Antibody changes at a helical surface of a DjlA domain protein

The target is a co-chaperone DjlA N-terminal domain-containing protein from Alphaproteobacteria, possibly just one domain of it. The site is mostly helical and mixes acidic residues, including D22, E64 and D97, with nonpolar ones such as F58, P61 and L101.

Target sequence: MLGTLKSFLLGATTESEAPGPDDLQIAVVALLIRAATSDANFGDEERAAIRRISADSFGLPPEEVTELIAAAEGEEAETLDLHRWTQAIKASYSEEDRVGLIEKMWEVVYADGVLDDYEANLLRRVAGLIYVPDRTCGQARQRVMARLGIAPKQ

Starting antibody Fv: VH: QVQLVQSGSELKKPGASVKVSCKASGYTFTDYNINWVRQAPGQGLEWMGWINTNKGRPTYAQGFTGRFVFSLDTSVSTAYLQISSLKAEDTAVYYCARDPSPRILFNPPNYAMDVWGQGTTVTVSS VL: DIQMTQSPSTLSASVGDRVTITCRASQSTDNGLAWYQQKPGKAPKLLIYKADKLESGVPSRFSGSGSGTEFTLTISSLQPDDFATYYCQQREGAYYTFGQGTKLEIK

Modelled complex:
């Protein structure tokens, strides 16, 4: 299961023998989960946001979204360092798609309408690791806040 | 010269089976998923579902979860639609059409069917 | 599930006319909307993707606009080749939905 993700993240592409979630999608969802669990509480709002984003962004039916999230939860629990996930994303995604990912991460952290400093710093750190400039990351944040009707920060 | 070429028209009796092929050329087959779309005589387009060409995993629209089976042979870049227990109401033109693989996160998503097969007419009559 | 409603169902127009076809979704989605043209006996052809992006090889007289739940296909000056049936299409998660079609006929 996660052995395929490990091979992918180390830059080796090997033939997958089992039908399962895509390793790159697992890395993306693991980042979303990491952003959602900043206070050790993975709430229902954040989980619903991750399900919606996975279904819409990857075009997956509900049962495949469930499988993907379960695989990503396992990956997130086993990994202490963001490097494995951000390297896979940087190697595979266009600049536009990397900005799109940052925007989706902002959607997840704003799912309950509250942002803390840990989440904000995590988002900026991820953006740096996948070569999204701080200004672009901030602009993505502002677009999300406007869509959700959240007042701009002071 | 990206194209999808479908197998020829079929005339069948109720209760029989049919298998429509859709052969891709001019592109990397596993970079795009294959959709199946039905059009009954004089009617609009009806999406039947799609198949993931990397994993071979189908997704069926509501109403197409029984007698309809999508499959692949990636060695010849070909997708298949099999319909079992044919009924008169299955009389239609069946199209295959590609869209970008869902492996990649888009912003905004580009989920449009840019290349279509020529269509296969399946006629079911006593 | 998203329901897609096109209007009008049938439209009669003359060569040179400006025509507009509307597609309404029952709910808003972030996914792009596509427009297709289909002539009798032929496969559909993609015209517009992401609501307003012109597919390669499509004449510039075609344009798309709209967002949220309301989308419009416009043909600025109708040509003989444009008499066809037009479909909008949207996607929610893994599922596509087509509008019921608009038949554009010569007057």
């Amino acid at each position: 299961m996660l052995g395929t993700l490990k091979s992918f993240l180390l830059g080796a592409t090997t033939e997958s023998e089992a039908p399962g979630p895509d390793d790159l999608q697992i890395a993306v969802v693991a980042l979303l989960i990491r952003a959602a669990t900043s206070d050790a509480n993975f709430g229902d709002e954040e989980r619903a946001a991750i399900r919606r984003i996975s279904a819409d962004s990857f075009g997956l039916p509900p049962e495949e979204v469930t499988e993907l999230i379960a695989a990503a939860e396992g990956e997130e629990a086993e990994t202490l360092d963001l490097h494995r996930w951000t390297q896979a994303i940087k190697a595979s995604y266009s600049e536009e798609d990397r900005v799109g990912l940052i925007e989706k991460m902002w959607e997840v952290v704003y799912a309950d309408g509250v942002l803390d400093d840990y989440e904000a710093n995590l988002l900026r750190r991820v953006a740096g690791l996948i070569y999204v400039p701080d200004r672009t990351c901030g602009q993505a944040r502002q677009r999300v806040m406007a869509r959700l009707g959240i007042a701009p920060k002071q | 010269q990206v194209q999808l070429v479908q197998s020829g028209s079929e005339l069948k009796k109720p209760g029989a089976s049919v298998k429509v092929s859709c052969k891709a050329s001019g592109y990397t087959f596993t970079d795009y998923n294959i959709n199946w779309v039905r059009q009954a005589p004089g009617q609009g387009l009806e999406w039947m579902g799609w198949i993931n060409t990397n994993k071979g995993r189908p997704t069926y629209a509501q109403g197409f979860t029984g007698r309809f089976v999508f499959s692949l042979d990636t060695s010849v870049s070909t997708a298949y639609l099999q319909i079992s227990s044919l009924k008169a109401e299955d009389t239609a033109v069946y199209y295959c059409a590609r869209d970008p693989s869902p492996r990649i996160l888009f912003n905004p998503p580009n989920y449009a069917m840019d290349v279509w097969g020529q269509g296969t007419t399946v006629t079911v009559s006593s | 599930d998203i329901q897609m409603t096109q209007s009008p169902s049938t439209l009669s127009a003359s060569v040179g006319d400006r025509v507009t076809i509307t597609c309404r979704a029952s709910q808003s989605t972030d996914n792009g909307l596509a427009w297709y043209q289909q002539k009798p006996g032929k496969a559909p052809k993609l015209l517009i993707y992401k609501a307003d992006k012109l597919e390669s090889g499509v004449p510039s007289r075609f344009s798309g606009s709209g967002s949220g739940t309301e989308f419009t296909l416009t043909i600025s000056s109708l040509q003989p080749d444009d008499f066809a049936t037009y479909y909008c299409q949207q996607r929610e998660g893994a599922y596509y939905t087509f509008g019921q079609g608009t038949k554009l006929e010569i007057k």

All structures and outcomes here are computed predictions, untested by experiment. H: and L: mark the antibody's heavy and light chains, each numbered sequentially, and residues without a prefix belong to the target. Each trial is compared with the parent, the best design so far.

In trial 1, what does H:I104Y + L:N31T + L:Y95L do to the starting design?

Result: It is inferior by the score. In the parent, H:I104 in CDR-H3 rests against D97, L:N31 in CDR-L1 grazes D56, and L:Y95 in CDR-L3 brushes P61 and P62. The variant cannot be placed reliably, so its contacts offer no explanation.

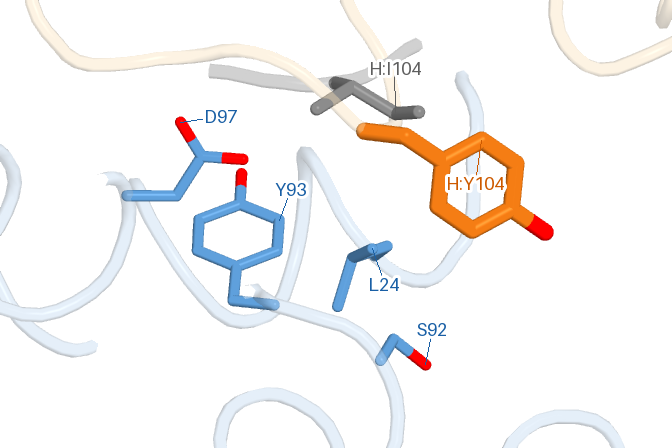
H:I104Y near L24, Y93 and D97, with the old side chain gray, the new one orange and target residues blue. Here and below, any dashes link polar atoms that lie close in one sampled model; the text counts only contacts that most of the models share.

How does trial 2, H:P102R + L:G93R + L:Y95W, fare?

Result: Binding is predicted to be weaker. The parent's H:P102 lies against F58 and hydrogen-bonds to Q25 through its backbone, as L:G93 does to D56. Replacing proline and glycine may disturb these loop shapes, and tryptophan adds bulk by P61, but the new pose is uncertain.

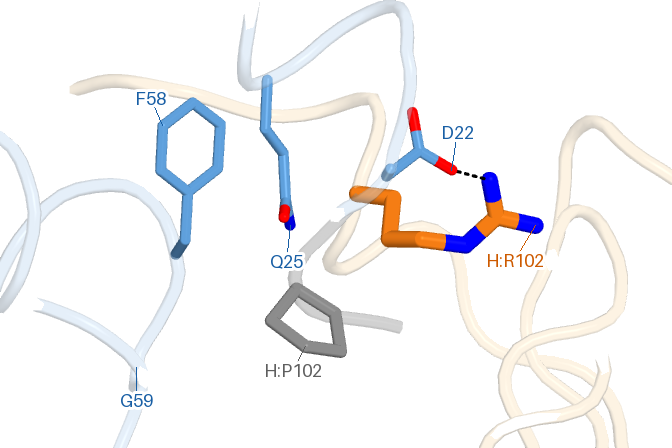
H:P102R with D22, Q25, F58 and G59.

What comes of H:R57K + H:R103H + H:N107S in trial 3?

Result: The variant is inferior by the score. In the parent, H:R57 in CDR-H2 forms salt bridges with E64 and E67, H:R103 forms one with D22, and H:N107 hydrogen-bonds to E103. All three polar links are altered together, and without a dependable pose none can be singled out.

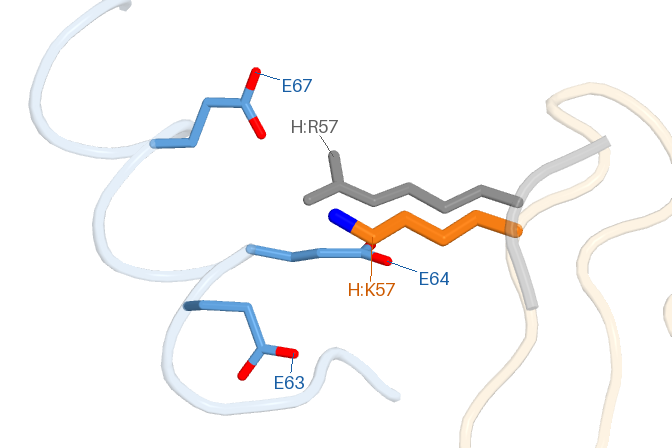
H:R57K beside E63, E64 and E67.

Trial 4 makes H:R103L + H:N107F + H:Y111P in CDR-H3. What happens?

Result: It is predicted to bind more tightly and becomes the parent. H:L103 and H:P111 make no lasting contacts, giving up the D22 salt bridge and a hydrogen bond to the S57 backbone. H:F107, however, nestles among S57, Y93, D97, G100, L101 and K104, and its backbone bonds to D97. Burying the ring plausibly outweighs the polar losses.

The pose also shifts. H:L105 leaves S57 and L101, L:D30 gains a salt bridge with K104, and L:R91 moves its hydrogen bond from the backbone of G59 to that of D56.

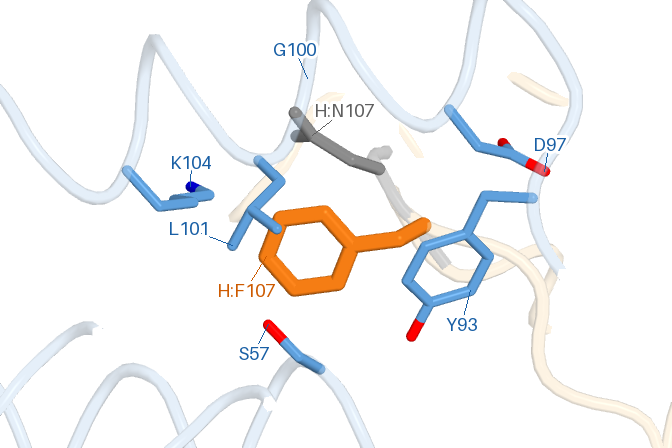
H:N107F among S57, Y93, D97, G100, L101 and K104.

Where does H:L105E + H:F106T + L:G93S lead in trial 5?

Result: Predicted binding is far weaker. The parent's H:L105 and H:F106 only skim Y93, D97 and nearby residues. Glutamate might be repelled by D97, threonine removes a ring, and serine could strain the backbone that bonds to D56. With no reliable pose, these remain guesses.

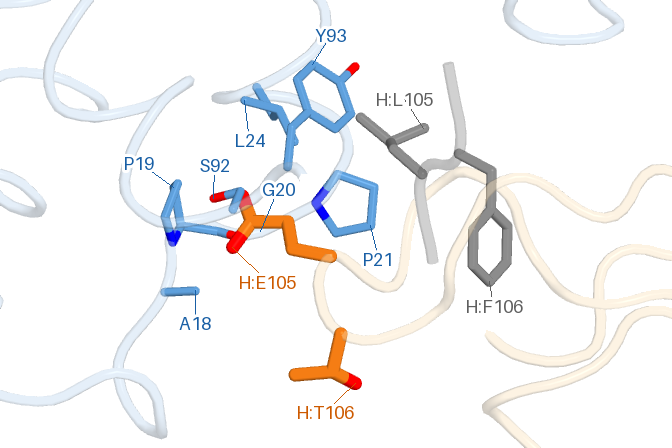
H:L105E and H:F106T with P21, L24, S92 and Y93.

What about trial 6, H:W50P + L:R91L?

Result: This pair is far inferior by the score, and its placement is uncertain. In the parent, H:W50 in CDR-H2 just reaches G59, while L:R91 lies against G59 and bonds to the D56 backbone. Leucine cannot supply that side-chain hydrogen bond, and proline may distort the strand leading into CDR-H2.

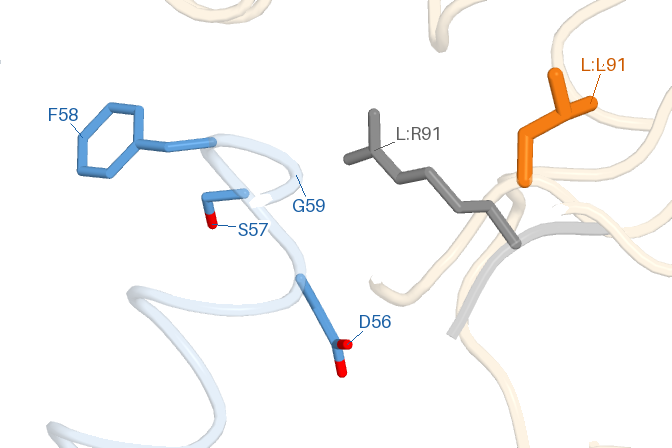
L:R91L near D56, S57, F58 and G59.

How does the design respond to H:R57E + H:L103E + H:L105M in trial 7?

Result: It is predicted to bind more weakly. At H:57, the salt bridge with E64 gives way to two negative charges close together, the likeliest cause. H:E103 only grazes Q25, and H:M105 loses the leucine's faint contacts. H:F107 gains V28, apparently too little to compensate.

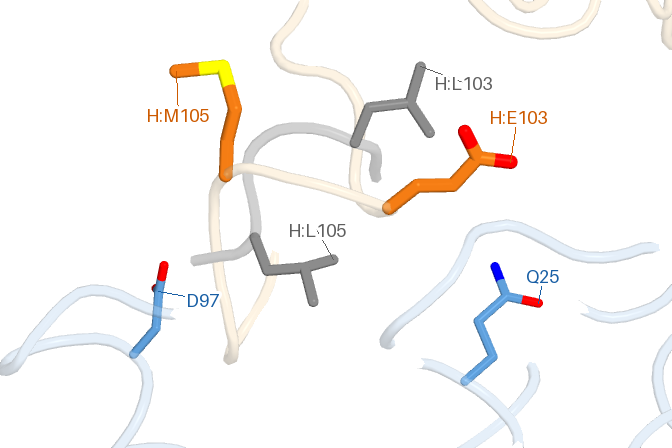
H:L105M and H:L103E with Q25 and D97.

What is the effect of trial 8, H:L105G + H:F107L + L:D30F?

Result: The variant is inferior by the score. It removes the ring from the patch around G100 and the CDR-L1 acid that pairs with K104, while glycine may loosen CDR-H3. Any of these could matter, as no trustworthy pose emerges.

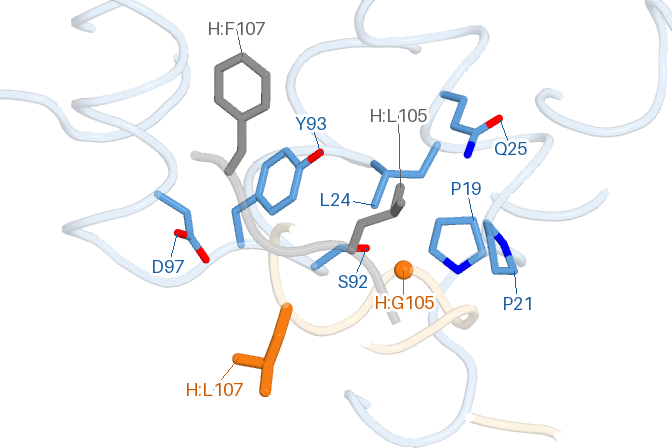
H:F107L and H:L105G with L24, Q25, Y93 and D97.

In trial 9, how does H:W50F + H:L105K + L:E92Q compare?

Result: It is predicted to bind far more tightly and is carried forward. H:K105 forms a salt bridge with D97, which leucine merely brushed. H:F50 and L:Q92 keep their predecessors' light contacts with G59 and D56, though glutamine removes a negative charge near that aspartate. Elsewhere H:T59 gains P61, H:I104 gains L24 and H:F106 gains G100, while H:F107 loses L101. Better charge matching is a reasonable reading, but no change is tested alone.

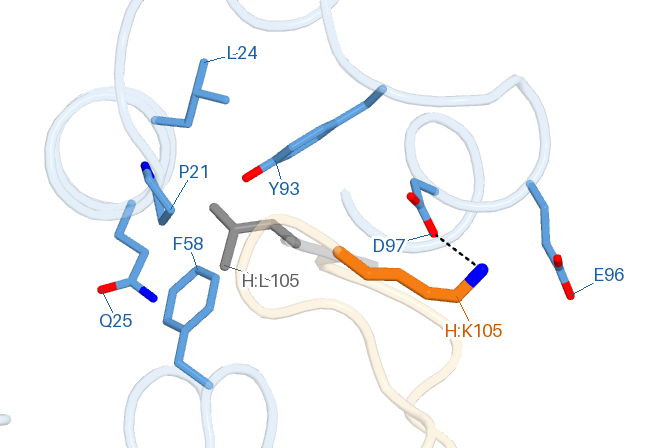
H:L105K with Y93, E96 and D97.

What follows from H:F107Y + L:N31H in trial 10?

Result: The variant is superior by the score and becomes the parent. Tyrosine keeps the phenylalanine's backbone bond to D97 and its contacts with G100 and K104, and histidine grazes D56 as asparagine did. The visible gain is at H:F106, which now presses against D97 and bonds to it through its backbone. The contacts do not reveal which change is responsible.

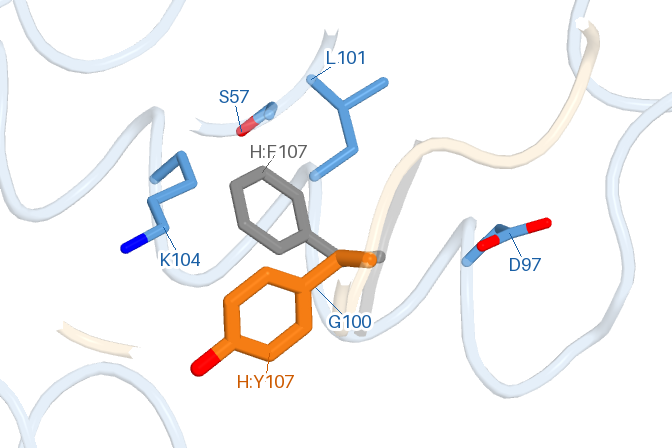
H:F107Y with S57, D97, G100, L101 and K104.

Trial 11 introduces H:I104A + H:P108A. With what outcome?

Result: Weaker binding is predicted. Isoleucine sat against P21 and L24, whereas alanine only skims D22 and F58, and H:108 loses its contact with E96. H:N54 and H:L103 also leave P21, and H:K55 trades its D22 salt bridge for contacts with P19 and G20. The larger side chains probably help seat the loop.

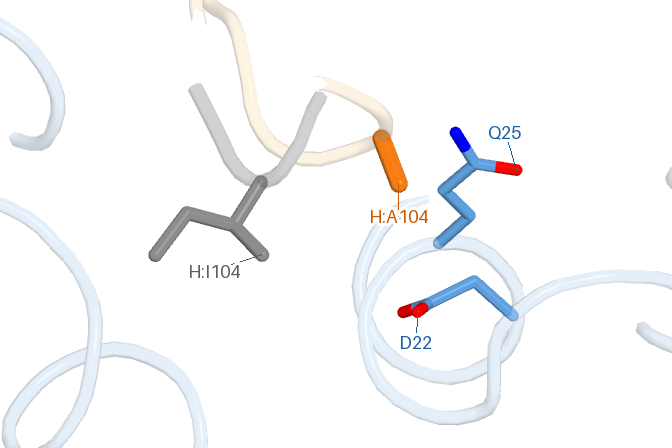
H:I104A near D22 and Q25.

How does trial 12, H:T59N + H:I104R + H:Y107V, turn out?

Result: It is far inferior by the score, with no credible pose. In the parent, H:T59 meets P61, H:I104 meets P21 and L24, and H:Y107 covers G100 and K104. A more polar residue, a charged one and a smaller one, respectively, may fit these surfaces poorly.

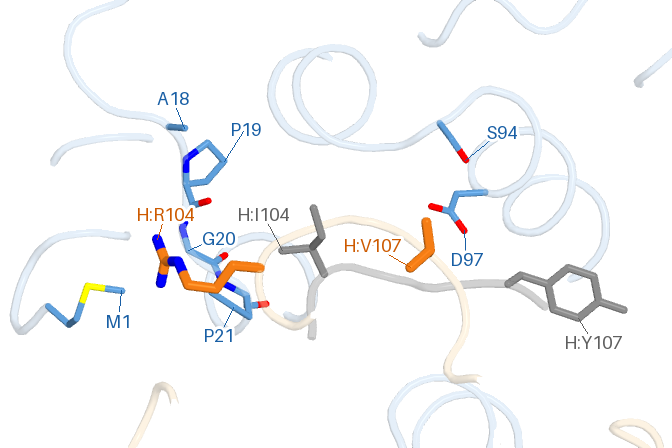
H:I104R and H:Y107V with P19, P21, S94 and D97.

What does H:F106Y + L:A94M + L:Y95N bring in trial 13?

Result: The design is predicted to bind far more weakly. By now the parent's H:F106 is enclosed by V28, I53, S57, F58, Y93, D97, G100, L101 and K104, where an added hydroxyl may be hard to bury. L:A94 and L:Y95 cover the L60 to P62 stretch, which methionine might crowd and asparagine leave exposed. The pose is too uncertain to separate these possibilities.

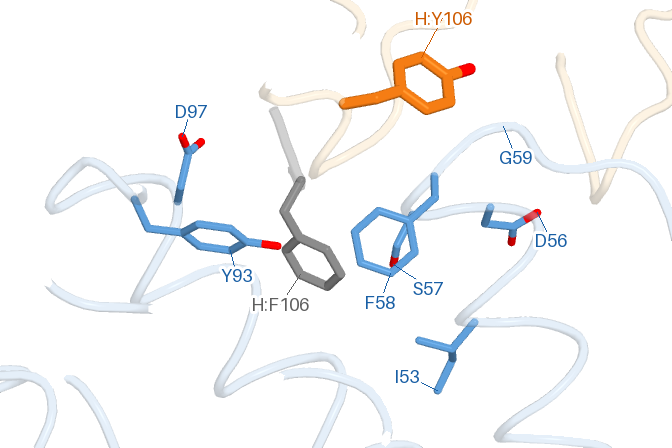
H:F106Y with I53, S57, F58, Y93 and D97.

And H:L103S + H:P108Y + L:G93M in trial 14?

Result: It is far inferior by the score, and the pose shifts. H:Y108 leaves E96 to touch G100 and bond to its backbone, while L:M93 meets A55 but loses the bond to D56. H:S103 only brushes Q25. H:103, H:N54 and H:I104 all lose P21, and H:K55 loses D22, losses that seem to outweigh the new contacts.

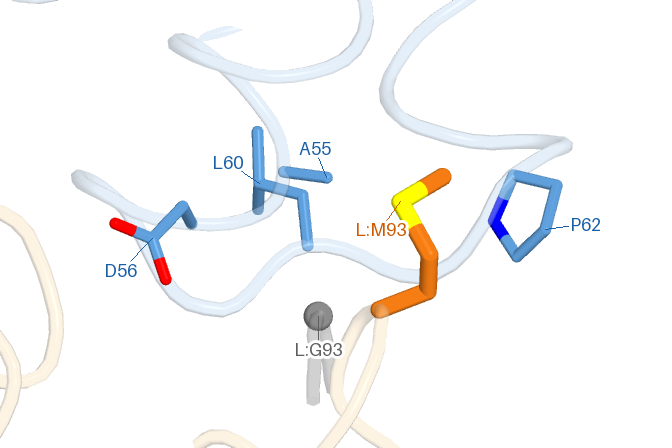
L:G93M with A55, D56, L60 and P62.

The best design comes from trial 10 and carries H:W50F + H:R103L + H:L105K + H:N107Y + H:Y111P + L:N31H + L:E92Q. It is far superior to the start by the score, and its interface is predicted with confidence.

Final sequence: VH: QVQLVQSGSELKKPGASVKVSCKASGYTFTDYNINWVRQAPGQGLEWMGFINTNKGRPTYAQGFTGRFVFSLDTSVSTAYLQISSLKAEDTAVYYCARDPSPLIKFYPPNPAMDVWGQGTTVTVSS VL: DIQMTQSPSTLSASVGDRVTITCRASQSTDHGLAWYQQKPGKAPKLLIYKADKLESGVPSRFSGSGSGTEFTLTISSLQPDDFATYYCQQRQGAYYTFGQGTKLEIK

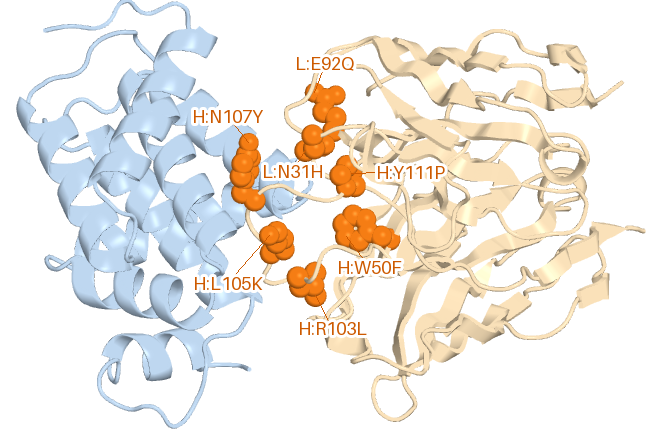
The final complex, with the target pale blue, the binder pale orange and side chains that differ from the start as orange spheres.

What does this target want from a binder? The predictions favor a nonpolar core in CDR-H3, with phenylalanine at H:106 between F58 and L101, an aromatic ring at H:107 over G100 and K104, aliphatic side chains at H:103 and H:104 against P21, and proline at H:108. Around it they favor complementary charges: H:K105 by E96 and D97, H:K55 and H:R57 by D22, E64 and E67, and L:D30 by K104. In CDR-L3, L:R91 and L:G93 hydrogen-bond to D56, while L:A94 and L:Y95 cover P61.

Since every trial combines changes, each preference is an inference. The predictions argue against acids facing E64 or D97, smaller side chains at H:104 or H:107, added polarity at H:106, and replacing the glycine at L:93.